Designing a minibinder for a YbaB/EbfC family protein

The target is a YbaB/EbfC family nucleoid-associated protein from Actinoallomurus.

Target sequence: MTMPDPEDPSAPHLDAGMRRILTDFESEMEPLRALRQEMAELRGKGEAAGGQVTVEVTAAGVLTGVEFGPRALRLDRQALSAAILEASGKAVEDATTRLAELMGEGMAPFIEEADRFLDGLA

Starting binder sequence: SSVLEPAIEYLEKIIEKQKKIIELLEEAEKKTDDPEKKAVLKKKADDLRPDRPPNIDFLAVLINAAARQR

The predicted pose of the binder on its target:
Amino acid sequence: MTMPDPEDPSAPHLDAGMRRILTDFESEMEPLRALRQEMAELRGKGEAAGGQVTVEVTAAGVLTGVEFGPRALRLDRQALSAAILEASGKAVEDATTRLAELMGEGMAPFIEEADRFLDGLA
Amino acid sequence: SSVLEPAIEYLEKIIEKQKKIIELLEEAEKKTDDPEKKAVLKKKADDLRPDRPPNIDFLAVLINAAARQR
Repeated sequence: MTMPDPEDPSAPHLDAGMRRILTDFESEMEPLRALRQEMAELRGKGEAAGGQVTVEVTAAGVLTGVEFGPRALRLDRQALSAAILEASGKAVEDATTRLAELMGEGMAPFIEEADRFLDGLA
Repeated sequence: SSVLEPAIEYLEKIIEKQKKIIELLEEAEKKTDDPEKKAVLKKKADDLRPDRPPNIDFLAVLINAAARQR
């Protein structure tokens, strides 16, 4: 039995087993919150039309920016639209690759701990 | 591509663990007649169940990314 956490005002009302479960879960959640923050800051970028159209997206694929180079507006409307779609597809691919790299570095060590908890409840 | 699937699996297990902890808190709340203990247990369960569960949003992003890689 660990000592109650004096900063938790609910500690006197919970049994020791429950306090340990909650404390352990909060410790497990801390690195997950860090990964979510890194995902929230993640951006993918893509280019088209020889670099004249650049698109930026979030990890979710939401556009955060479109930039046109000095010659981008020489394209007709259909060519410009196609360039934006192409750059957007590449930006989403870049974001997806970066997200996979983030998860590969950040999550692999924790998979076995989640399995142990769920097995313990069975 | 293969990296996202283990990440999805891990996050699903965390979401399941969170649900089990909420169930334990709700069962404990039902077993006590002490109003202060009931209020604490209910608050802990409510704190684990936010209106916008960010782990569900995170899972959706990972699932969509994994589908795109296929």

All structures and changes in binding described here come from computer prediction, and none has been measured in the lab.

Problem: Ala28, in the binder's first helix, has no steady contact with the target. What does the mutation A28K do?

Solution: It is expected to enhance affinity over the starting design. Lys28 forms a salt bridge with the target's Asp15 and packs on its Met18. Lysine probably suits this spot because it offers both a positive tip and a nonpolar stem. A28K is carried forward.

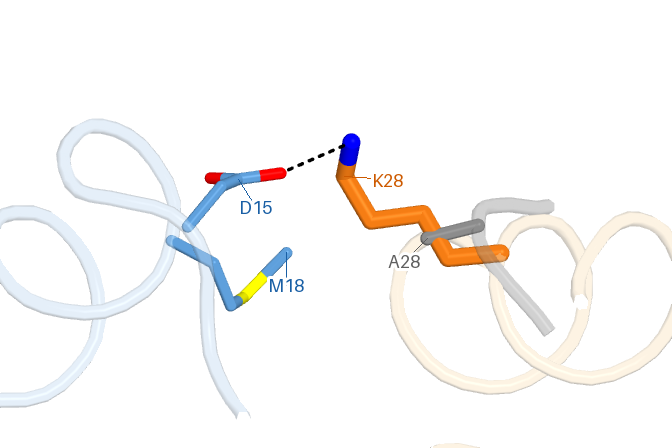
A28K with the target's Asp15 and Met18, showing the old side chain in gray, the new one in orange and target residues in blue. Only one of the repeated predictions is pictured each time, with dashes for its possible hydrogen bonds; the text goes by what most predictions agree on, which may be fewer bonds.

Problem: Val40, in the binder's second helix, rests on the target's Ser10, His13 and Leu14. How does V40A compare with the best design so far?

Solution: The variant is less likely to bind, by the model. Alanine still meets the target's Ser10 and His13 but no longer reaches Leu14, and that lost hydrophobic packing is the likely cost. Valine stays.

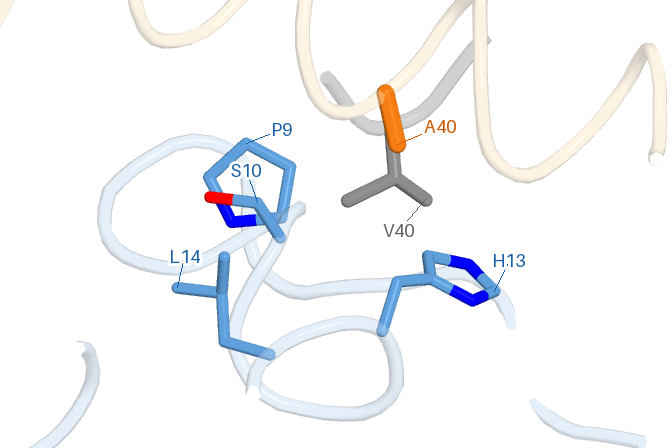
V40A with the target's Pro9, Ser10, His13 and Leu14.

Problem: Nearby on the same helix, the binder's Lys37 lies against the target's His13. What happens with K37A?

Solution: Predicted affinity is about the same. Ala37 only grazes the histidine, which suggests that the lysine's contact contributes little. The mutation is not kept.

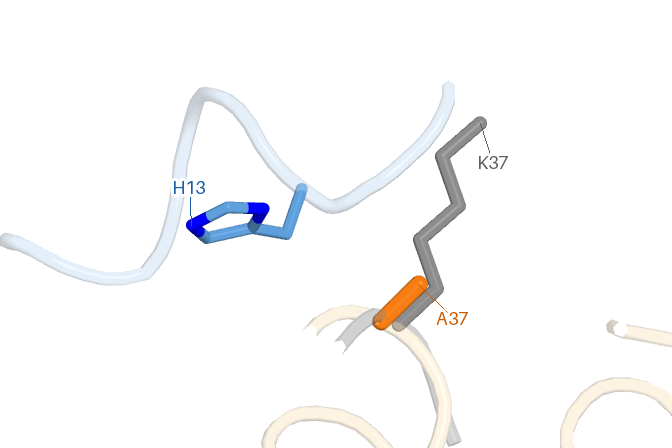
K37A with the target's His13.

Problem: A variant combines I14L, K17L, K44L and R68D. In the first helix, Ile14 packs on the target's Phe25, Glu28 and Leu32, while Lys17 touches Phe25 and forms a salt bridge with Glu28. In the second, Lys44 hydrogen-bonds to the target's Ser10 and touches Leu22, while Arg68 packs on Val92 and hydrogen-bonds to Thr96 and the backbone of Ala59. What is the combined effect?

Solution: The set is expected to reduce affinity greatly, and the model cannot place the binder with confidence. Leucine can replace neither lysine's polar interactions, which may contribute, but no single mutation can be blamed. All are discarded.

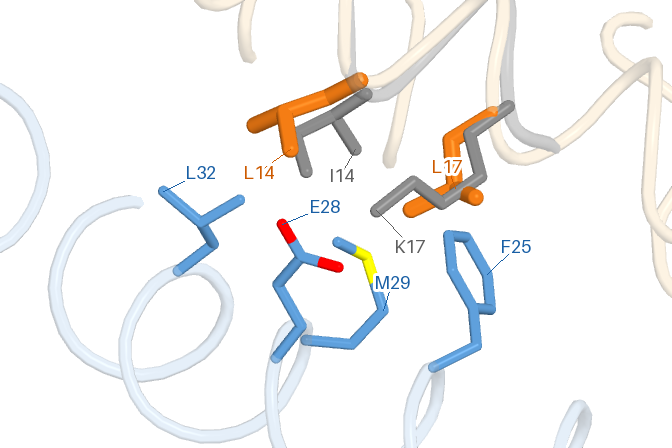
I14L and K17L, with the variant overlaid on the earlier design's pose, beside the target's Phe25, Glu28, Met29 and Leu32.

Problem: The binder's Ile14 sits against the target's Phe25, Glu28 and Leu32. How does I14Y fare on its own?

Solution: By the model, this variant is far less likely to bind, and it is dropped. No reliable pose emerges, so there are no contacts to explain the result. One possibility is that tyrosine's hydroxyl fits poorly in this largely nonpolar patch.

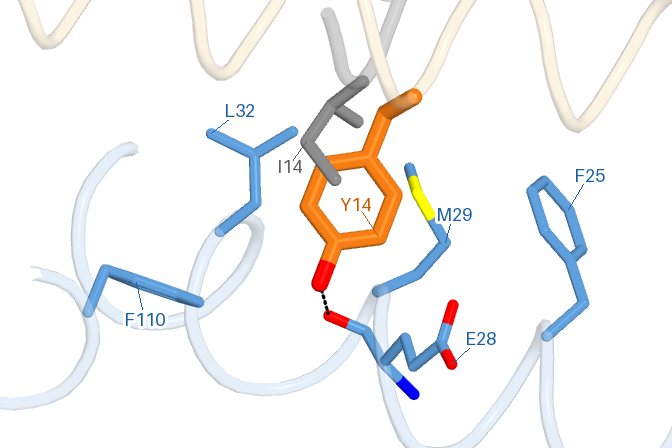
I14Y with the target's Phe25, Glu28, Met29, Leu32 and Phe110.

Problem: In the binder's first helix, Pro6 packs on the target's Ile111, and Leu25 on its Met18 and Leu22. In the second, Lys44 contacts the target's Ser10 and Leu22, and Ala65 brushes Thr96 and Leu99. What follows from P6G, L25I, K44Y and A65E together?

Solution: A large drop in affinity is expected, and the binder's position becomes uncertain. Glycine offers no side chain for packing, and glutamate brings a charge near the target's Leu99, but these possible causes cannot be separated from the other mutations. None is kept.

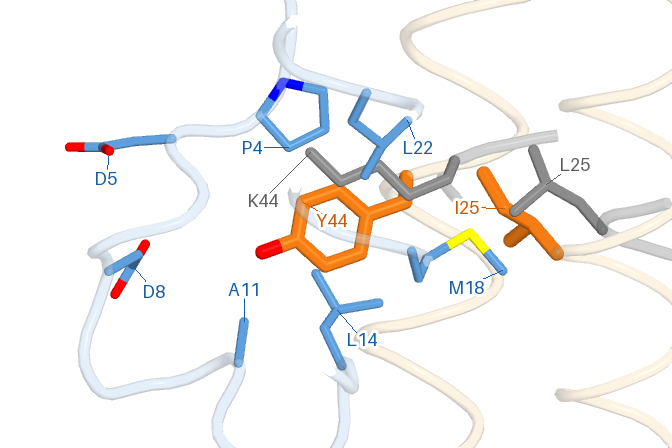
K44Y and L25I with the target's Pro4, Asp5, Asp8, Ala11, Leu14, Met18 and Leu22.

Problem: Early in the binder's first helix, Leu4 touches the target's Ala100 and Met103, and Ala7 its Met107. In the second helix, Glu36 touches the target's His13, and Leu62 its Leu99 and Met103. What do L4G, A7V, E36D and L62E do as a group?

Solution: They leave the design much less likely to bind, by the model, with no dependable pose. Removing one leucine and making another charged plausibly spoils the hydrophobic packing around the target's Met103, although neither change is tested alone. The variant is set aside.

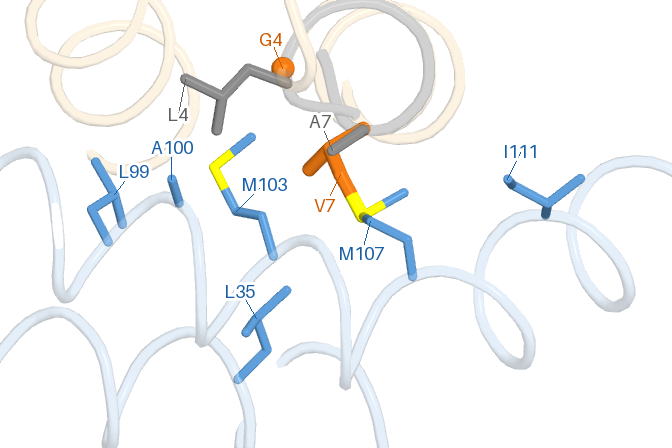
A7V and L4G with the target's Leu35, Leu99, Ala100, Met103, Met107 and Ile111.

Problem: Consider again the binder's Ile14, packed on the target's Phe25, Glu28 and Leu32. What does I14E do?

Solution: It is expected to reduce affinity. Glu14 touches the target's Met29 but gives up the earlier packing and lies close to the target's Glu28. Repulsion between like charges and poorer nonpolar contact are both likely reasons, though they do not explain why tyrosine fares worse still. Isoleucine is retained.

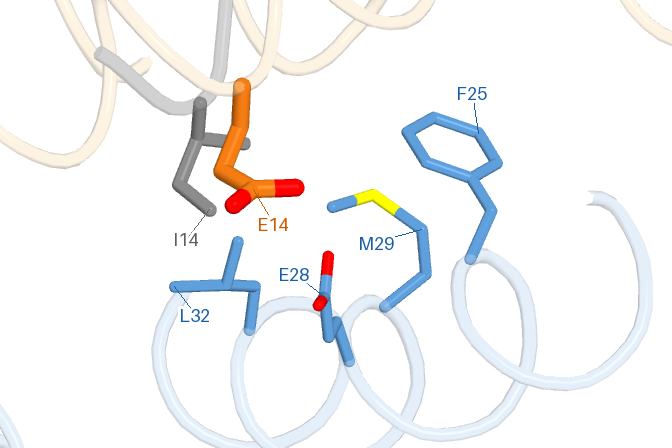
I14E with the target's Phe25, Glu28, Met29 and Leu32.

Problem: Pro54, in the binder's second helix, packs on the target's Arg36. How does P54K affect the design?

Solution: The variant is more likely to bind, by the model. Lys54 still packs on the arginine, but it brings like charges together, so its own contacts hardly explain the gain. Elsewhere, the binder's Asp51 gains salt bridges with the target's Arg33 and Arg36, while the binder's Lys37 loses touch with His13. Replacing proline may let the backbone settle so that Asp51 reaches the arginines. P54K joins A28K in the best design so far.

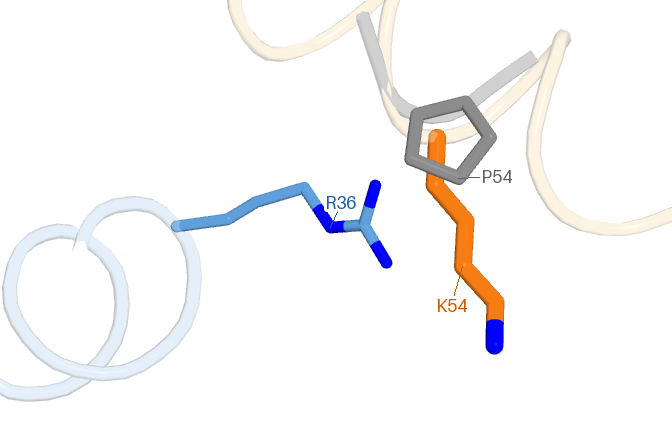
P54K with the target's Arg36.

Problem: Lys13, in the binder's first helix, makes no lasting contact with the target in this design. What comes of K13R?

Solution: Affinity is expected to stay about level. Arginine keeps the positive charge and likewise finds no steady partner, so the interface probably changes little. Lysine stays.

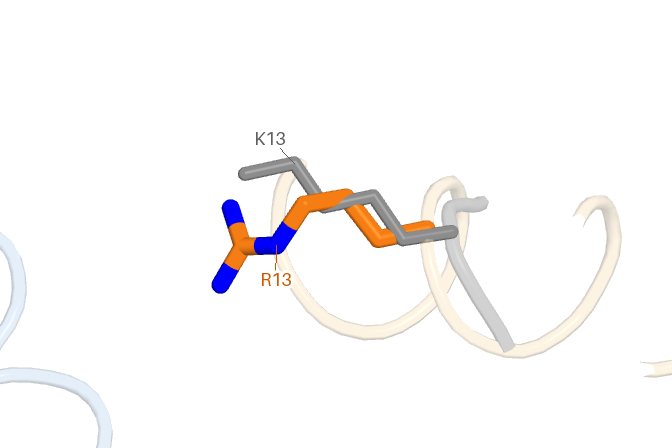
K13R, with no target residue close enough to be drawn.

Problem: The binder's Ile21, in its first helix, packs on the target's own Ile21 and on Phe25. What is the effect of I21A?

Solution: The mutation is expected to reduce affinity and is not kept. Alanine loses the target's Phe25 and scarcely reaches its Ile21. Other contacts go too: binder Ile14 with target Phe25, binder Val40 with target Ser10, and the salt bridge from binder Lys44 to target Asp8. The isoleucine's bulk seems to help seat both helices.

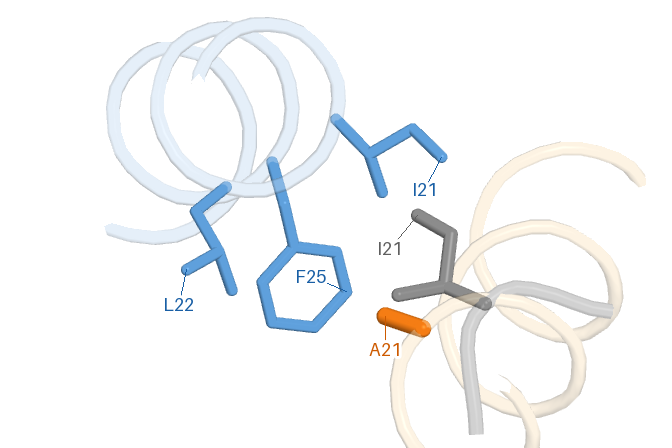
I21A with the target's Ile21, Leu22 and Phe25.

Problem: The binder's Gln18, in the first helix, touches the target's Phe25, while Thr32, in a loop, has no steady contact. In the second helix, Val40 rests on the target's Ser10, His13 and Leu14, and Phe58 on its Leu35, Arg36, Met39 and Met103. How do Q18A, T32S, V40T and F58M fare together?

Solution: The model finds this variant far less likely to bind and gives it no trustworthy pose. Less packing at position 18 or added polarity at position 40 could matter, but the cause remains unresolved. The whole set is dropped.

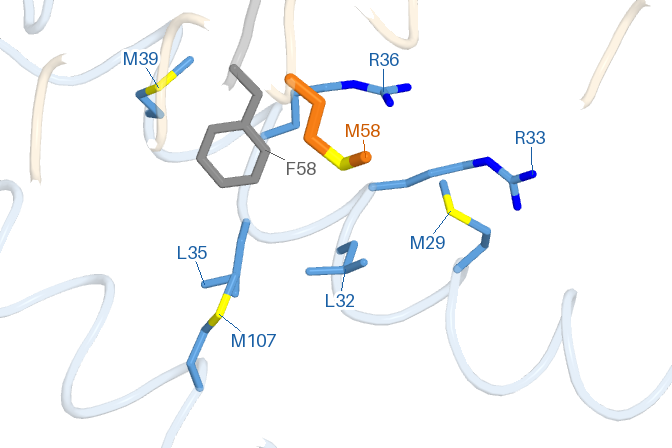
F58M, with the variant overlaid on the earlier design's pose, beside the target's Met29, Leu32, Arg33, Leu35, Arg36, Met39 and Met107.

Problem: Leu24, in the binder's first helix, packs on the target's Met18. What does L24F do?

Solution: Little change in affinity is expected. Phe24 packs on the same methionine, so the ring apparently adds little. The binder's Lys37 regains the target's His13, while its Lys44 loses the hydrogen bond to Ser10. Leucine stays.

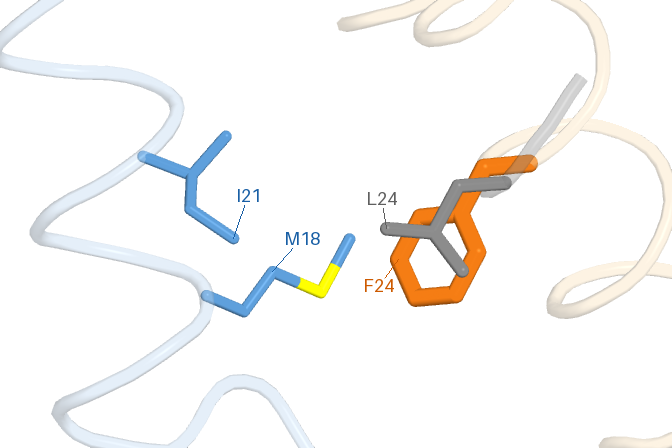
L24F with the target's Met18 and Ile21.

Problem: At the start of the binder's first helix, Val3 touches the target's Ala100 and Gly104. What happens with V3M?

Solution: The variant is about as likely to bind as before, by the model. Met3 keeps the target's Gly104 and trades Ala100 for Ile111, while the binder's Leu4 picks up Leu99. One nonpolar arrangement seems as good as the other, and the mutation is not adopted.

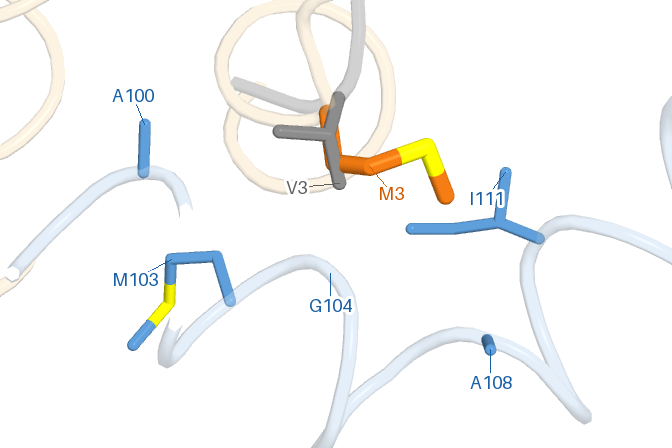
V3M with the target's Ala100, Met103, Gly104, Ala108 and Ile111.

Problem: Return to the binder's Leu24, against the target's Met18. What does L24A do?

Solution: Predicted affinity hardly moves. Alanine makes only faint contact with the methionine, and the binder's Lys44 loses its salt bridge to the target's Asp8. Since larger and smaller side chains fare alike, position 24 probably contributes little. Leucine again stays.

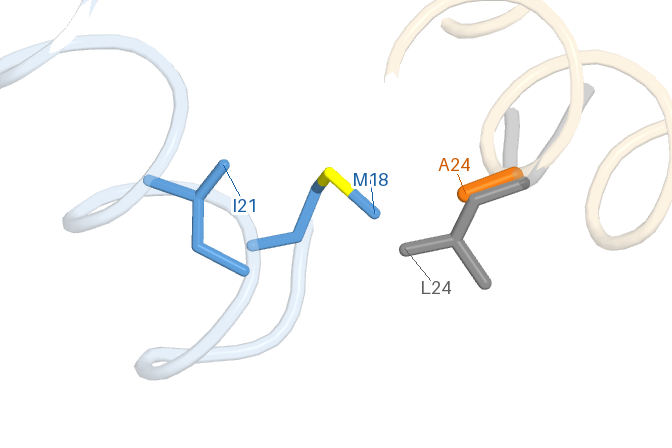
L24A with the target's Met18 and Ile21.

Problem: Near the end of the binder's second helix, Arg68 packs on the target's Val92 and hydrogen-bonds to Thr96 and the backbone of Ala59. How does R68T compare?

Solution: Affinity is expected to be much the same. Thr68 loses the hydrogen bonds and only skims the target's Val92 and Thr96. Polar contacts at a helix end may add little because water competes for them. The mutation is not kept.

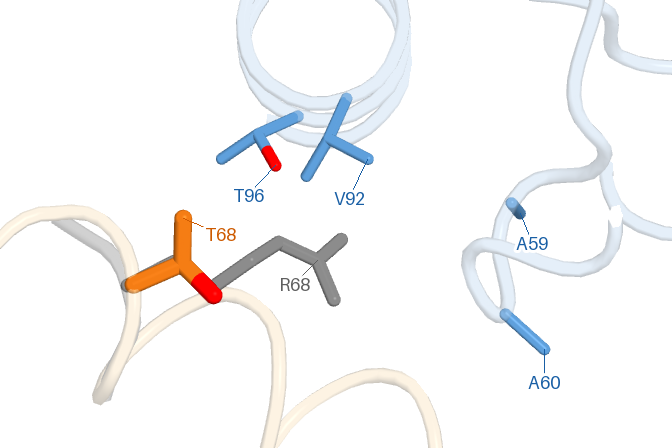
R68T with the target's Ala59, Ala60, Val92 and Thr96.

Problem: Glu36, in the binder's second helix, lies against the target's His13. What does the charge reversal E36R do?

Solution: By the model, binding is about equally likely. The new arginine packs on the same histidine, suggesting that this contact depends little on charge. Glutamate stays.

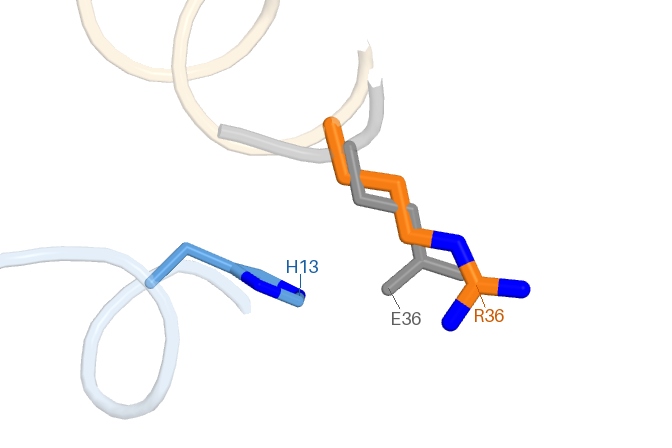
E36R with the target's His13.

Problem: In the binder's first helix, Pro6 now just brushes the target's Ile111, and Ile14 packs on Phe25, Glu28 and Leu32. In the second, Leu41 touches the target's Leu14, and Phe58 its Leu35, Arg36, Met39 and Met103. What do P6F, I14F, L41Y and F58M do together?

Solution: The combination is expected to enhance affinity and becomes the best design so far. Phe6 packs on the target's Met107 and Ile111, Phe14 adds Met29 to the isoleucine's partners, and Tyr41 and Met58 keep their predecessors' contacts. The binder's Lys44 also gains a salt bridge with the target's Glu26, while binder Leu48 and Leu62 reach target Met29 and Met39, respectively.

Fuller hydrophobic packing is a plausible reason, though no one mutation can take the credit. Phenylalanine's fit at position 14 hints that tyrosine's difficulty is its hydroxyl rather than its ring. F58M also appears in a variant that fares poorly, so its own effect is unknown.

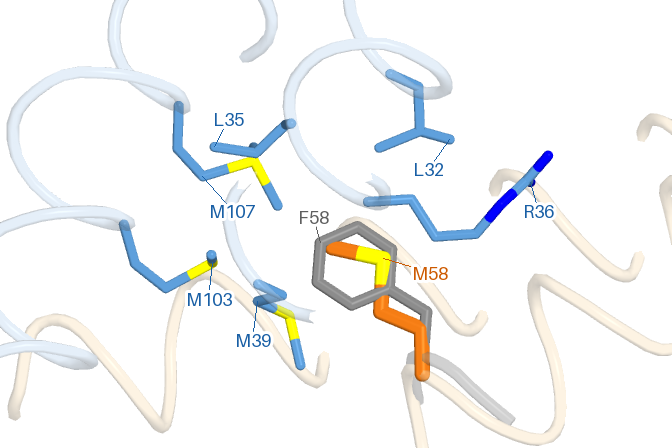
F58M with the target's Leu32, Leu35, Arg36, Met39, Met103 and Met107.

Problem: In this updated binder, Lys13 still has no steady contact with the target. What does K13R do here?

Solution: No real change in affinity is expected. Arginine again finds no lasting partner, which probably explains the result, and lysine stays.

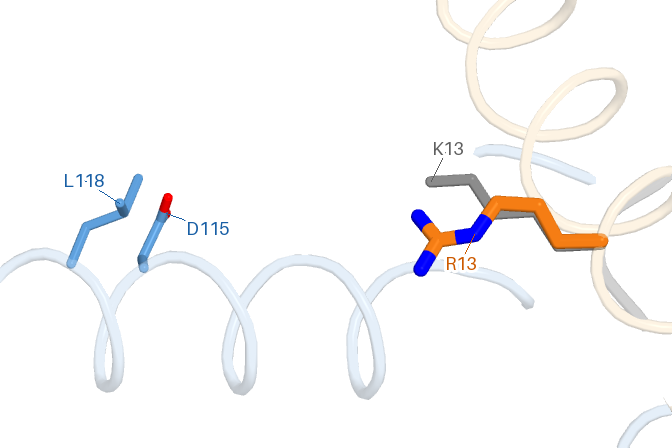
K13R with the target's Asp115 and Leu118.

The best design overall carries P6F, I14F, A28K, L41Y, P54K and F58M. By the model, it is far more likely to bind than the starting design, and its interface is predicted with confidence.

Final binder sequence: SSVLEFAIEYLEKFIEKQKKIIELLEEKEKKTDDPEKKAVYKKKADDLRPDRPKNIDMLAVLINAAARQR

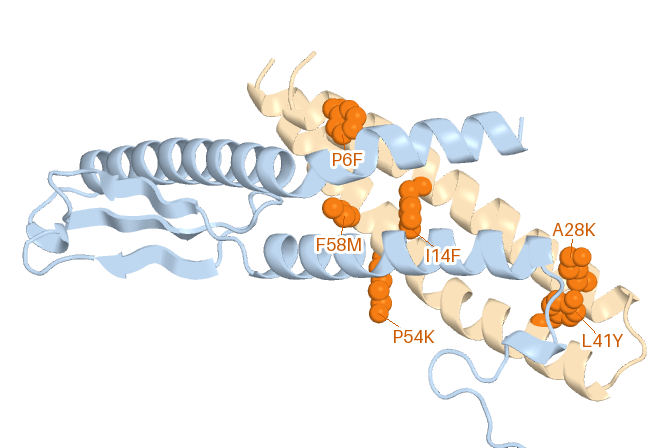
The final complex, with the target in pale blue, the binder in pale orange and side chains that differ from the start as orange spheres.

For this target, the predictions favor broad hydrophobic packing from both binder helices. Binder positions 14 and 21 suit sizeable nonpolar side chains against the target's Phe25, and position 40 does better with valine than alanine against the target's Leu14. Nonpolar residues at binder positions 4, 6, 58 and 62 cover the target's Met39, Leu99, Met103, Met107 and Ile111, although these positions are tested only in groups.

The predictions also favor complementary charges: binder Lys28 by the target's Asp15, and binder Asp51 by the target's Arg33 and Arg36, a pairing that appears when lysine replaces proline at position 54. Binder Lys17 and Lys44 meet acidic target residues too, but their individual worth is untested. Binder positions 3, 13, 24, 36, 37 and 68 tolerate the single mutations tried. The changes to avoid, by the model, are tyrosine or glutamate at position 14 and trimming position 21 or 40 to alanine.